The site on this DUF5753 domain-containing protein poses a problem of mixed chemistry. Its strands and flanking loops place methionine, leucine and tyrosine beside hydroxyls, amides and carboxylates, so a binder must cover greasy surface without stranding polar groups. The binder here is a nanobody, numbered sequentially along its chain rather than by an antibody convention. All structures and outcomes below are computed predictions, and no binding has been measured.

Target: MSERKPSTHVTAAIREGVTRLDIAFYTPYLQVMVLGVDSTRPTLDFYSPEGQVSISTTGAGPVTAEDVTLAREIADAAARYLAECERLHTEQPTHPDQADESAA

Starting nanobody: QVQLVESGGGLVQAGGSLRLSCAASGSISNILAMGWYRQAPGKQRELVAAITLFGGIRYADSVKGRFTISRDNAKNTVYLQMNSLKPGDTAVYYCNLIQKRTSTQLDYWGQGTQVTVSS

Here is the predicted structure of the unmutated complex.
């Protein structure tokens, strides 16, 4: 079995005019950017050697209030993701010395 | 500090072609994307074409099939081949470079080059 490598999983379930698409990135090489800053419509882009996803919320055309609402939801979720990652990383056990004497 | 120098703009009749070039120089490191935007009088600047680090390409719907973006990584230069030009393509065309420094996205813009398409 090979060492853990970056991966991207795509699953499509297709039936009678309905498509469900699931995408998962498992890669430290994922790049994140905002394309189109200072233009008519920005996009939030995630890309790696395996693929690229662009999020333009409601779509083409001028930015609307709904775009701002969805963009705020994305920002809040990302901030929560960051905070939880920092919490878990900081809370890794670093005190093994309170073990019983025989375990020391 | 990054400098972007555009060239290749000018006046051309409808149906004609132009090739724009943009050379990047200065403190260049982890380039995330390079691209072309345009701004017509009285309008906001809009994306025309972008090419990302791993070769992903995006075009505005209005230029698909007529414009081609390409990049020479050795020269940190991006090109825009513009064919079948229409009067509606008249605008100032700006080069854009996005790079990452210490996890921060930095956007750089050229001074712009005028493209005028006469009918």
């Amino acid at each position: 079995m090979s060492e853990r490598k970056p991966s991207t999983h795509v699953t499509a379930a297709i039936r009678e005019g309905v498509t469900r698409l699931d995408i998962a990135f498992y890669t430290p090489y994922l790049q994140v950017m905002v394309l189109g800053v200072d233009s008519t419509r920005p996009t939030l882009d995630f890309y790696s050697p395996e693929g690229q996803v662009s999020i333009s919320t409601t779509g083409a055309g001028p930015v609307t209030a709904e775009d701002v609402t969805l963009a705020r939801e994305i920002a809040d979720a990302a901030a929560r993701y960051l905070a939880e990652c920092e919490r878990l990383h900081t809370e890794q056990p670093t005190h093994p010395d309170q073990a019983d004497e025989s375990a020391a | 500090q990054v400098q972007l120098v555009e060239s290749g703009g000018g006046l051309v009749q409808a149906g004609g072609s132009l090739r724009l070039s943009c050379a990047a120089s200065g403190s260049i490191s982890n380039i995330l994307a390079m691209g072309w935007y345009r701004q017509a009088p009285g309008k906001q600047r809009e994306l025309v074409a972008a090419i990302t680090l791993f070769g992903g390409i995006r075009y505005a719907d209005s230029v698909k099939g007529r414009f081609t973006i390409s990049r020479d990584n050795a020269k940190n230069t991006v090109y825009l081949q513009m064919n079948s030009l229409k009067p509606g393509d008249t605008a100032v065309y700006y080069c854009n470079l996005i790079q990452k420094r210490t996890s921060t996205q930095l956007d750089y813009w050229g001074q712009g080059t005028q493209v005028t398409v006469s009918s």

At the start, the nanobody's CDR1 lies against target Gln31, Met33 and Tyr47. CDR2 runs from target Leu35 and Asp45 to Tyr47 and Pro49, CDR3 reaches the strand from Gln31 to Leu35, and framework residues meet the target loop from Gly36 to Thr40. Every substitution is in the nanobody, and each mutant is built from and compared with the incumbent, the best design so far.

Leu53→Gln in CDR2 makes no appreciable difference in silico. Leucine rests against target Tyr47, and glutamine keeps that contact while adding a hydrogen bond to it. Meanwhile, binder Leu32 loses target Gln31 and binder Thr52 loses Tyr47, which may offset the new bond. The starting design remains the incumbent.

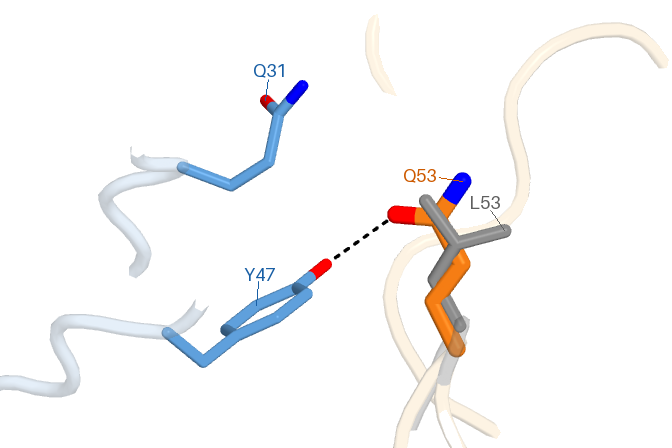
Leu53→Gln beside target Gln31 and Tyr47, with the old side chain gray, the new one orange and target residues blue, as in all close-ups. Each close-up shows one of several predicted models, with close polar atoms joined by dashes; the discussion ignores those that don't recur across predictions.

Phe54→Tyr, also in CDR2, is predicted to improve binding. Both rings lie against target Tyr47, Ser48 and Pro49, so the contacts do not explain the gain. The hydroxyl may suit the partly polar surroundings where strand turns into loop. Tyr54 is carried forward.

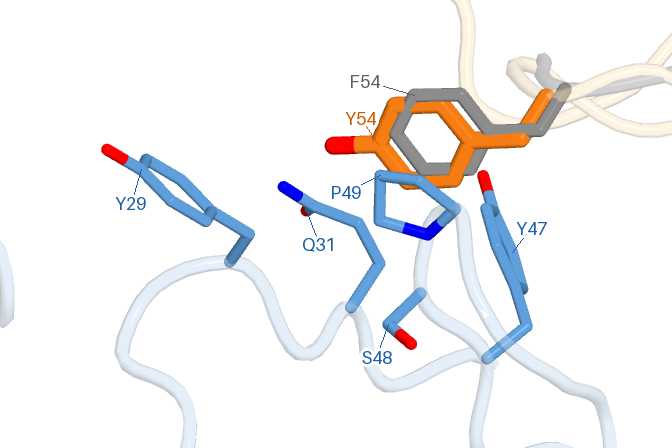
Phe54→Tyr with target Tyr29, Gln31, Tyr47, Ser48 and Pro49.

The mutant combining Tyr54→Ser with Asp107→Asn in CDR3 underperforms badly in silico. Serine only grazes target Tyr47 and leaves Ser48 and Pro49, while asparagine loosens the contact that aspartate makes with target Val37. Binder Thr52 gains target Met33, but CDR1 loses several contacts, including the backbone hydrogen bond from Leu32 to target Tyr47. A hydroxyl without the ring seems a poor replacement, though either substitution could be responsible.

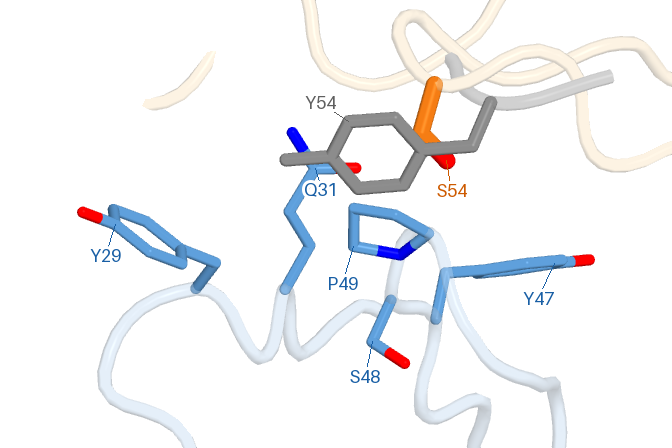
Tyr54→Ser with target Gln31, Tyr47, Ser48 and Pro49.

Asp107→Glu alone is predicted to impair binding severely. The charge is unchanged, but the longer side chain only brushes target Val37. Binder Arg45 also loses its backbone hydrogen bond to target Thr40, and binder Gln105 no longer nestles against target Val34. Charge is evidently not enough, and aspartate's short reach may help seat CDR3.

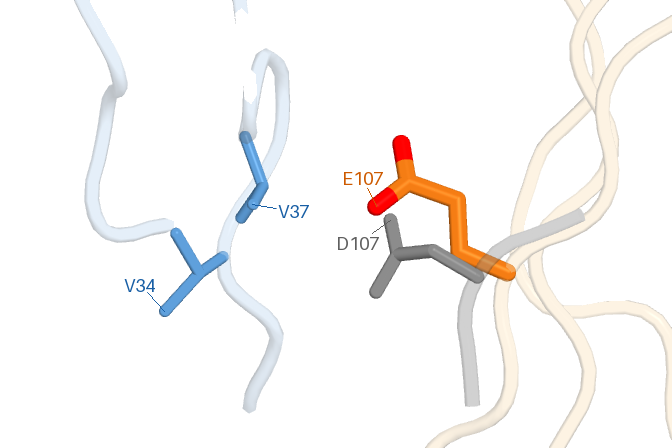
Asp107→Glu near target Val34 and Val37.

Ile31→Ala in CDR1 with Asp107→Phe falls far behind the incumbent in silico. Alanine gives up isoleucine's marginal contact with target Tyr47, while phenylalanine still meets target Val37. Binder Gln105 trades its packing with target Val34 for a hydrogen bond to the Val32 backbone, and the contact between binder Leu32 and target Gln31 disappears. A hydrophobic partner for valine looks reasonable, but this pair appears to shift the loops.

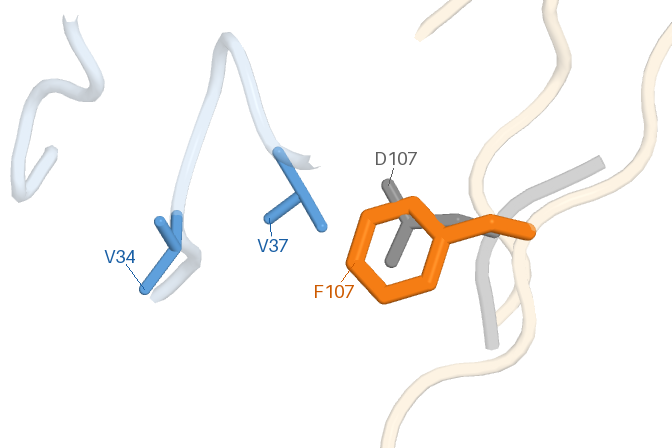
Asp107→Phe near target Val34 and Val37.

Tyr54→Phe together with Ile98→Glu in CDR3 underperforms in silico. The ring keeps its partners, but the reversion undoes an earlier gain. Glutamate abandons isoleucine's contact with target Leu35 and only skims Val34, and binder Arg45 loses its backbone bond to target Thr40. A carboxylate is probably unwelcome beside these aliphatic residues, although the reversion alone might account for the decline.

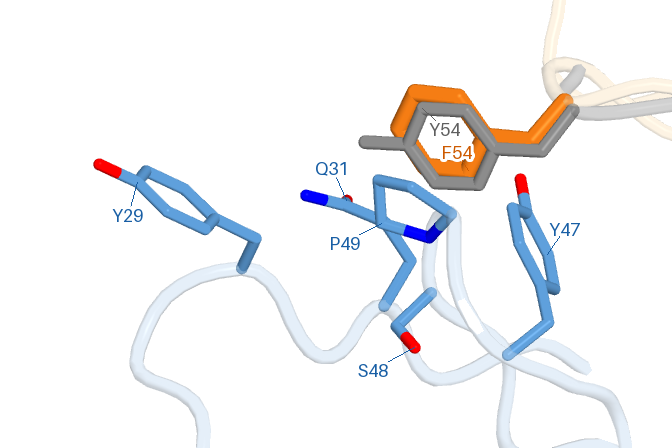
Tyr54→Phe with target Gln31, Tyr47, Ser48 and Pro49.

With Thr52→Phe and Gly56→Phe, both in CDR2, the mutant outperforms the incumbent in silico. Threonine's packing is limited to target Tyr47, whereas Phe52 spreads across Met33, Leu35, Asp45, Tyr47 and Gln52. Glycine hardly reaches target Gln52, but Phe56 covers both it and Gly51. Binder Ile98 also picks up target Met33. The rings plausibly bury strand surface that the smaller residues leave open. Their shares cannot be separated, and both are carried forward.

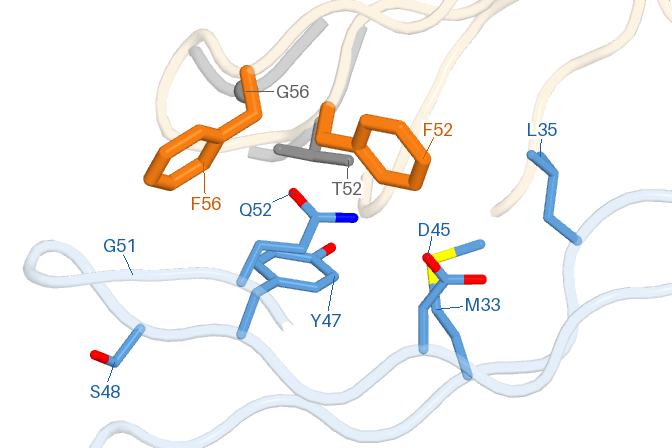
Thr52→Phe and Gly56→Phe with target Met33, Leu35, Asp45, Tyr47, Gly51 and Gln52.

A large predicted loss of binding follows Ala50→Ile and Phe56→Leu in CDR2. Although bigger, isoleucine makes less contact with target Leu35 than alanine does, and leucine keeps target Gln52 but loses Gly51. Binder Ala33, Phe52 and Arg58 lose target Met33, Asp45 and Thr43, respectively. Branching at position 50 may push the surfaces apart, or leucine may cover the glycine less well than a flat ring.

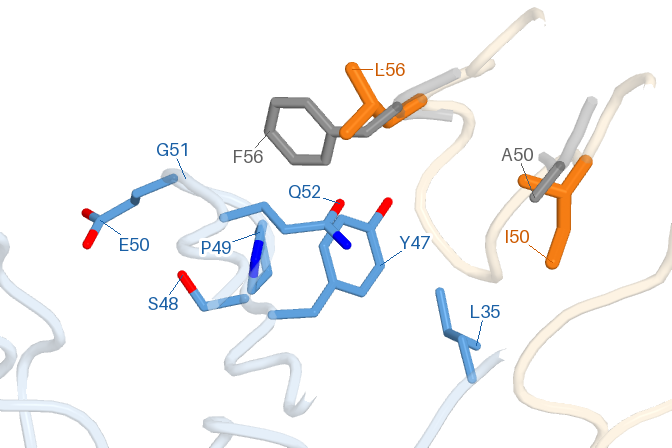
Phe56→Leu and Ala50→Ile with target Leu35, Tyr47, Gly51 and Gln52.

Arg58→Gln in CDR2 underperforms by a wide margin in silico. Arginine forms a salt bridge with target Asp45 and hydrogen bonds to Thr43 and Ser54, whereas the mutant cannot be placed reliably on the target. Glutamine is polar but shorter and neutral, which suggests that this cluster needs arginine's reach, its charge or both.

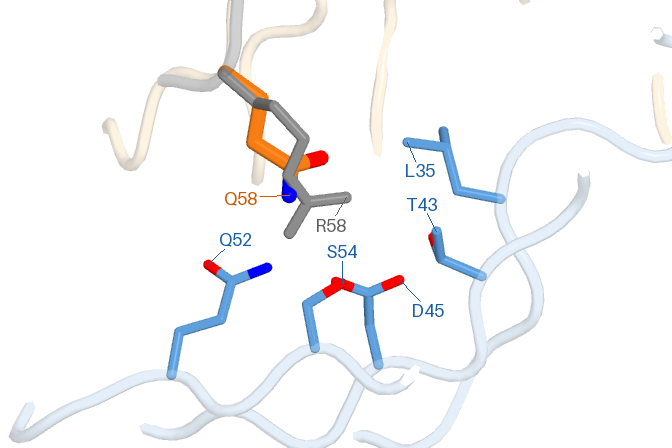
Arg58→Gln, with the variant laid onto the earlier design's pose, near target Thr43, Asp45 and Ser54.

Phe52→Met paired with Asp107→Gly is predicted to impair binding. Methionine holds target Met33, Tyr47 and Gln52 but releases Leu35 and Asp45, and glycine drops what are now only faint contacts with target Val34 and Val37. New contacts from binder Phe56 to target Tyr47 and binder Trp109 to target Asp38 do not compensate. A flexible thioether may cover the strands less fully than a ring, though the glycine could also contribute.

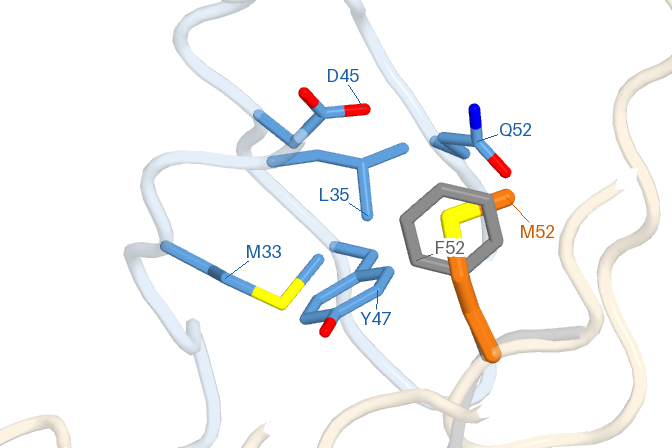
Phe52→Met with target Met33, Leu35, Asp45, Tyr47 and Gln52.

For Leu32→Phe in CDR1 with Asp107→Phe, predicted binding drops sharply. Phe32 meets target Met33 and Tyr47 but lacks leucine's contact with Gln31 and its backbone hydrogen bond to Tyr47. Phe107 lies more closely against target Val37, and CDR3 gains contacts with Met33 and the Val32 backbone. However, binder Ala33 and Phe52 lose target Met33, and binder Ala50 loses target Leu35. The added bulk seems to unseat the hydrophobic center.

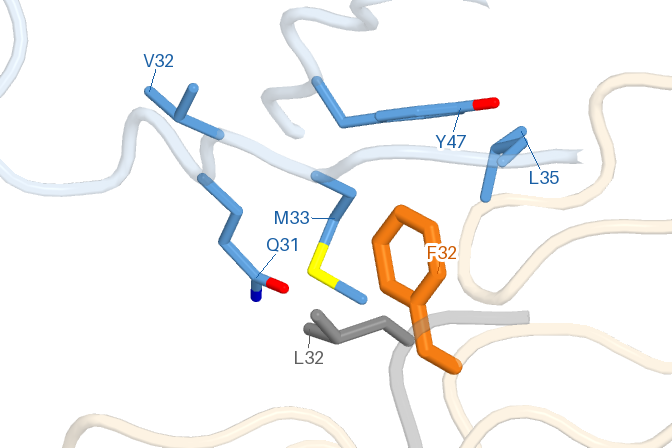
Leu32→Phe with target Gln31, Met33 and Tyr47.

Arg58→Glu with Lys100→Val in CDR3 fares far worse than the incumbent in silico. No dependable binding geometry emerges. Glutamate would put a negative charge where arginine pairs with target Asp45, and valine cannot make lysine's hydrogen bond to target Gln31. Since replacing Arg58 alone is already very damaging, this mutant says little about Lys100.

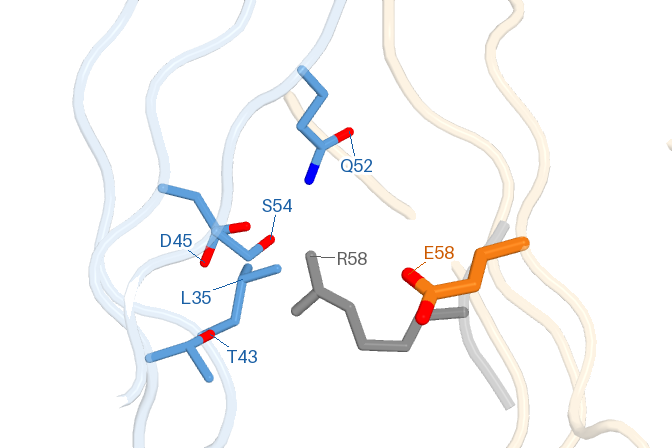
Arg58→Glu near target Thr43, Asp45 and Ser54.

Arg58→Tyr is predicted to weaken binding greatly. Again the position of the nanobody becomes uncertain. Tyrosine offers size and a hydrogen-bonding group, but no salt bridge to target Asp45. Taken with glutamine and glutamate, it points to a need for a long, positively charged donor between target Thr43, Asp45 and Ser54.

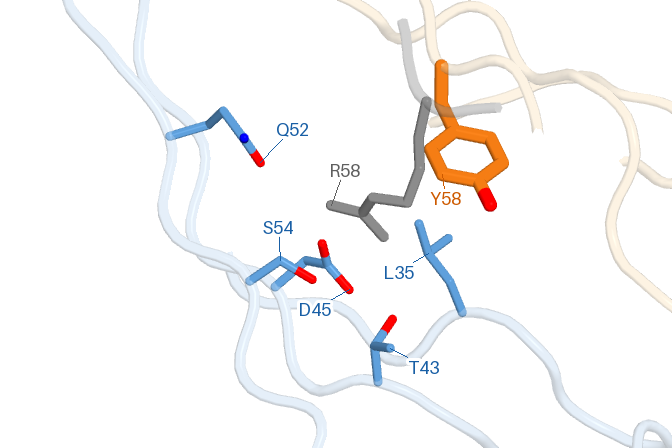
Arg58→Tyr near target Thr43, Asp45 and Ser54.

The CDR1 mutant Leu32→Val, Ala33→Gly underperforms heavily in silico. Both original residues touch target Met33, and Leu32 also engages Gln31 and Tyr47. The mutant has no trustworthy placement, so its contacts cannot be read. Trimming both side chains probably uncovers the methionine, and glycine may also loosen the loop.

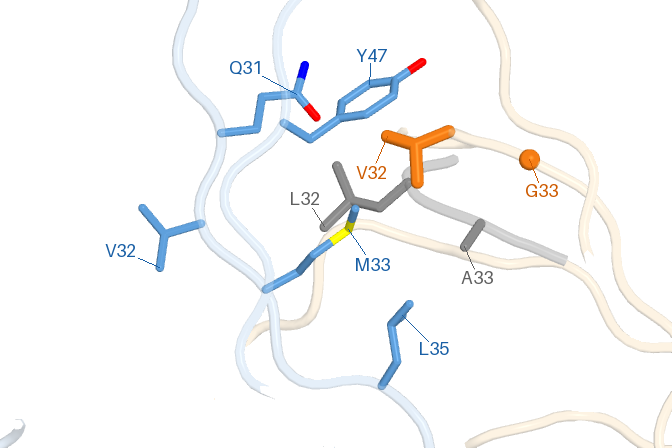
Leu32→Val and Ala33→Gly near target Gln31, Met33 and Tyr47.

Phe52→Trp with Phe56→Arg is predicted to impair binding substantially. Tryptophan reaches the same target residues as phenylalanine, while arginine retains target Gln52 but not Gly51. Binder Ala50 loses target Leu35. These modest changes do not fully explain so large a decline, but the indole may crowd its neighbors, and arginine, like leucine, may be a poor cover for Gly51.

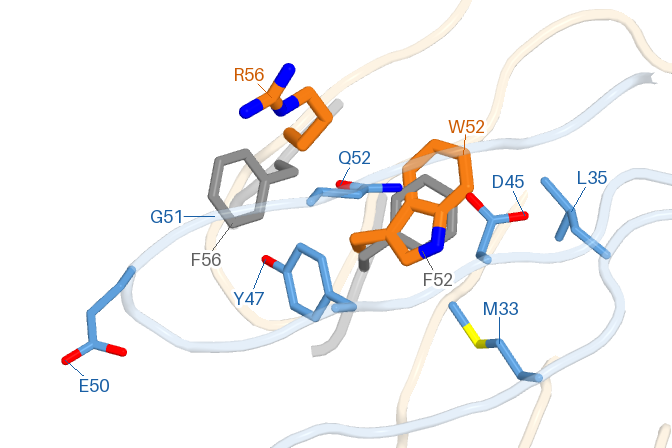
Phe52→Trp and Phe56→Arg with target Met33, Leu35, Tyr47, Gly51 and Gln52.

Tyr54→Gly with Asn96→Arg in CDR3 trails the incumbent by a long way in silico. The modelled complex is too uncertain to interpret. Glycine removes a ring that by now touches target Gln31 as well as Tyr47, Ser48 and Pro49, and arginine adds bulk and charge at a position with no stable target contact. The result echoes the serine mutant, although neither isolates the loss of the ring.

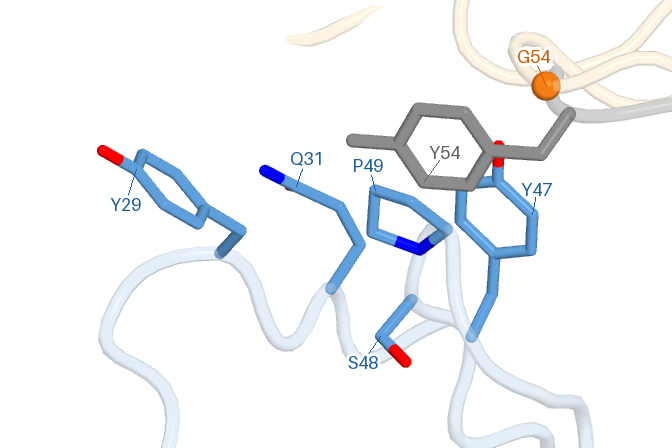
Tyr54→Gly near target Gln31, Tyr47, Ser48 and Pro49.

Leu53→Lys with Ile98→Ala outperforms the incumbent in silico. Lysine stays against target Tyr47 but gives up leucine's contact with Gln31. Alanine withdraws from target Leu35 and only grazes Met33, while binder Arg45 gains a hydrogen bond to the backbone of target Asp38. Lysine's methylenes can lie along a ring with the amine in water, and a smaller residue 98 may let the framework settle closer. Neither explanation is tested alone, and both substitutions are kept.

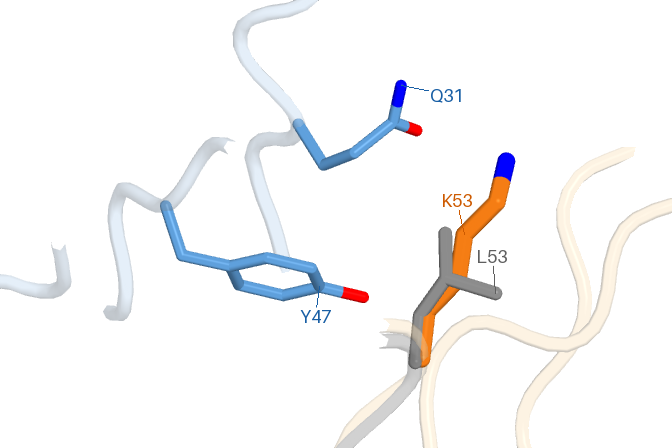
Leu53→Lys beside target Gln31 and Tyr47.

This mutant is the best design overall. It carries Thr52→Phe, Leu53→Lys, Phe54→Tyr, Gly56→Phe and Ile98→Ala, far outperforms the starting nanobody in silico, and has a confidently predicted interface.

Final nanobody: QVQLVESGGGLVQAGGSLRLSCAASGSISNILAMGWYRQAPGKQRELVAAIFKYGFIRYADSVKGRFTISRDNAKNTVYLQMNSLKPGDTAVYYCNLAQKRTSTQLDYWGQGTQVTVSS

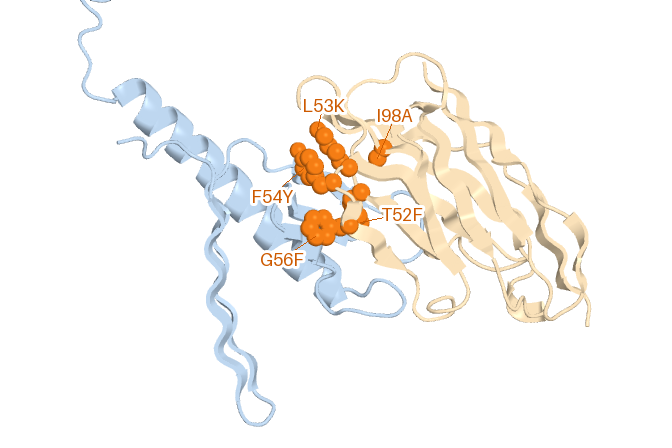
The final complex, with the target pale blue, the binder pale orange and side chains that differ from the start as orange spheres.

For this target, the predictions favor an aromatic CDR2 beside a charged anchor. Binder Phe52 covers target Met33, Leu35 and Tyr47, Tyr54 lies along target Tyr47 to Pro49, and Phe56 caps target Gly51 and Gln52. Binder Arg58 pairs with target Asp45 and bonds to Thr43 and Ser54, and no replacement tried is tolerated. Around these, the predictions favor leucine at binder position 32, alanine at 33 and 50, and aspartate at 107, though only the last is tested alone. Position 53 accepts a long polar side chain, and 98 can be small, at least alongside Lys53. Binder Tyr37, Arg45, Lys100 and Gln105 supply further hydrogen bonds.

The changes to avoid are replacing Arg58 or lengthening Asp107 and, on the weaker evidence of paired substitutions, removing the CDR2 rings, resizing residues 32, 33, 50 or 52, or placing a carboxylate at 98. In these models, added hydrophobic bulk pays only when the neighboring contacts with the target's strands survive it.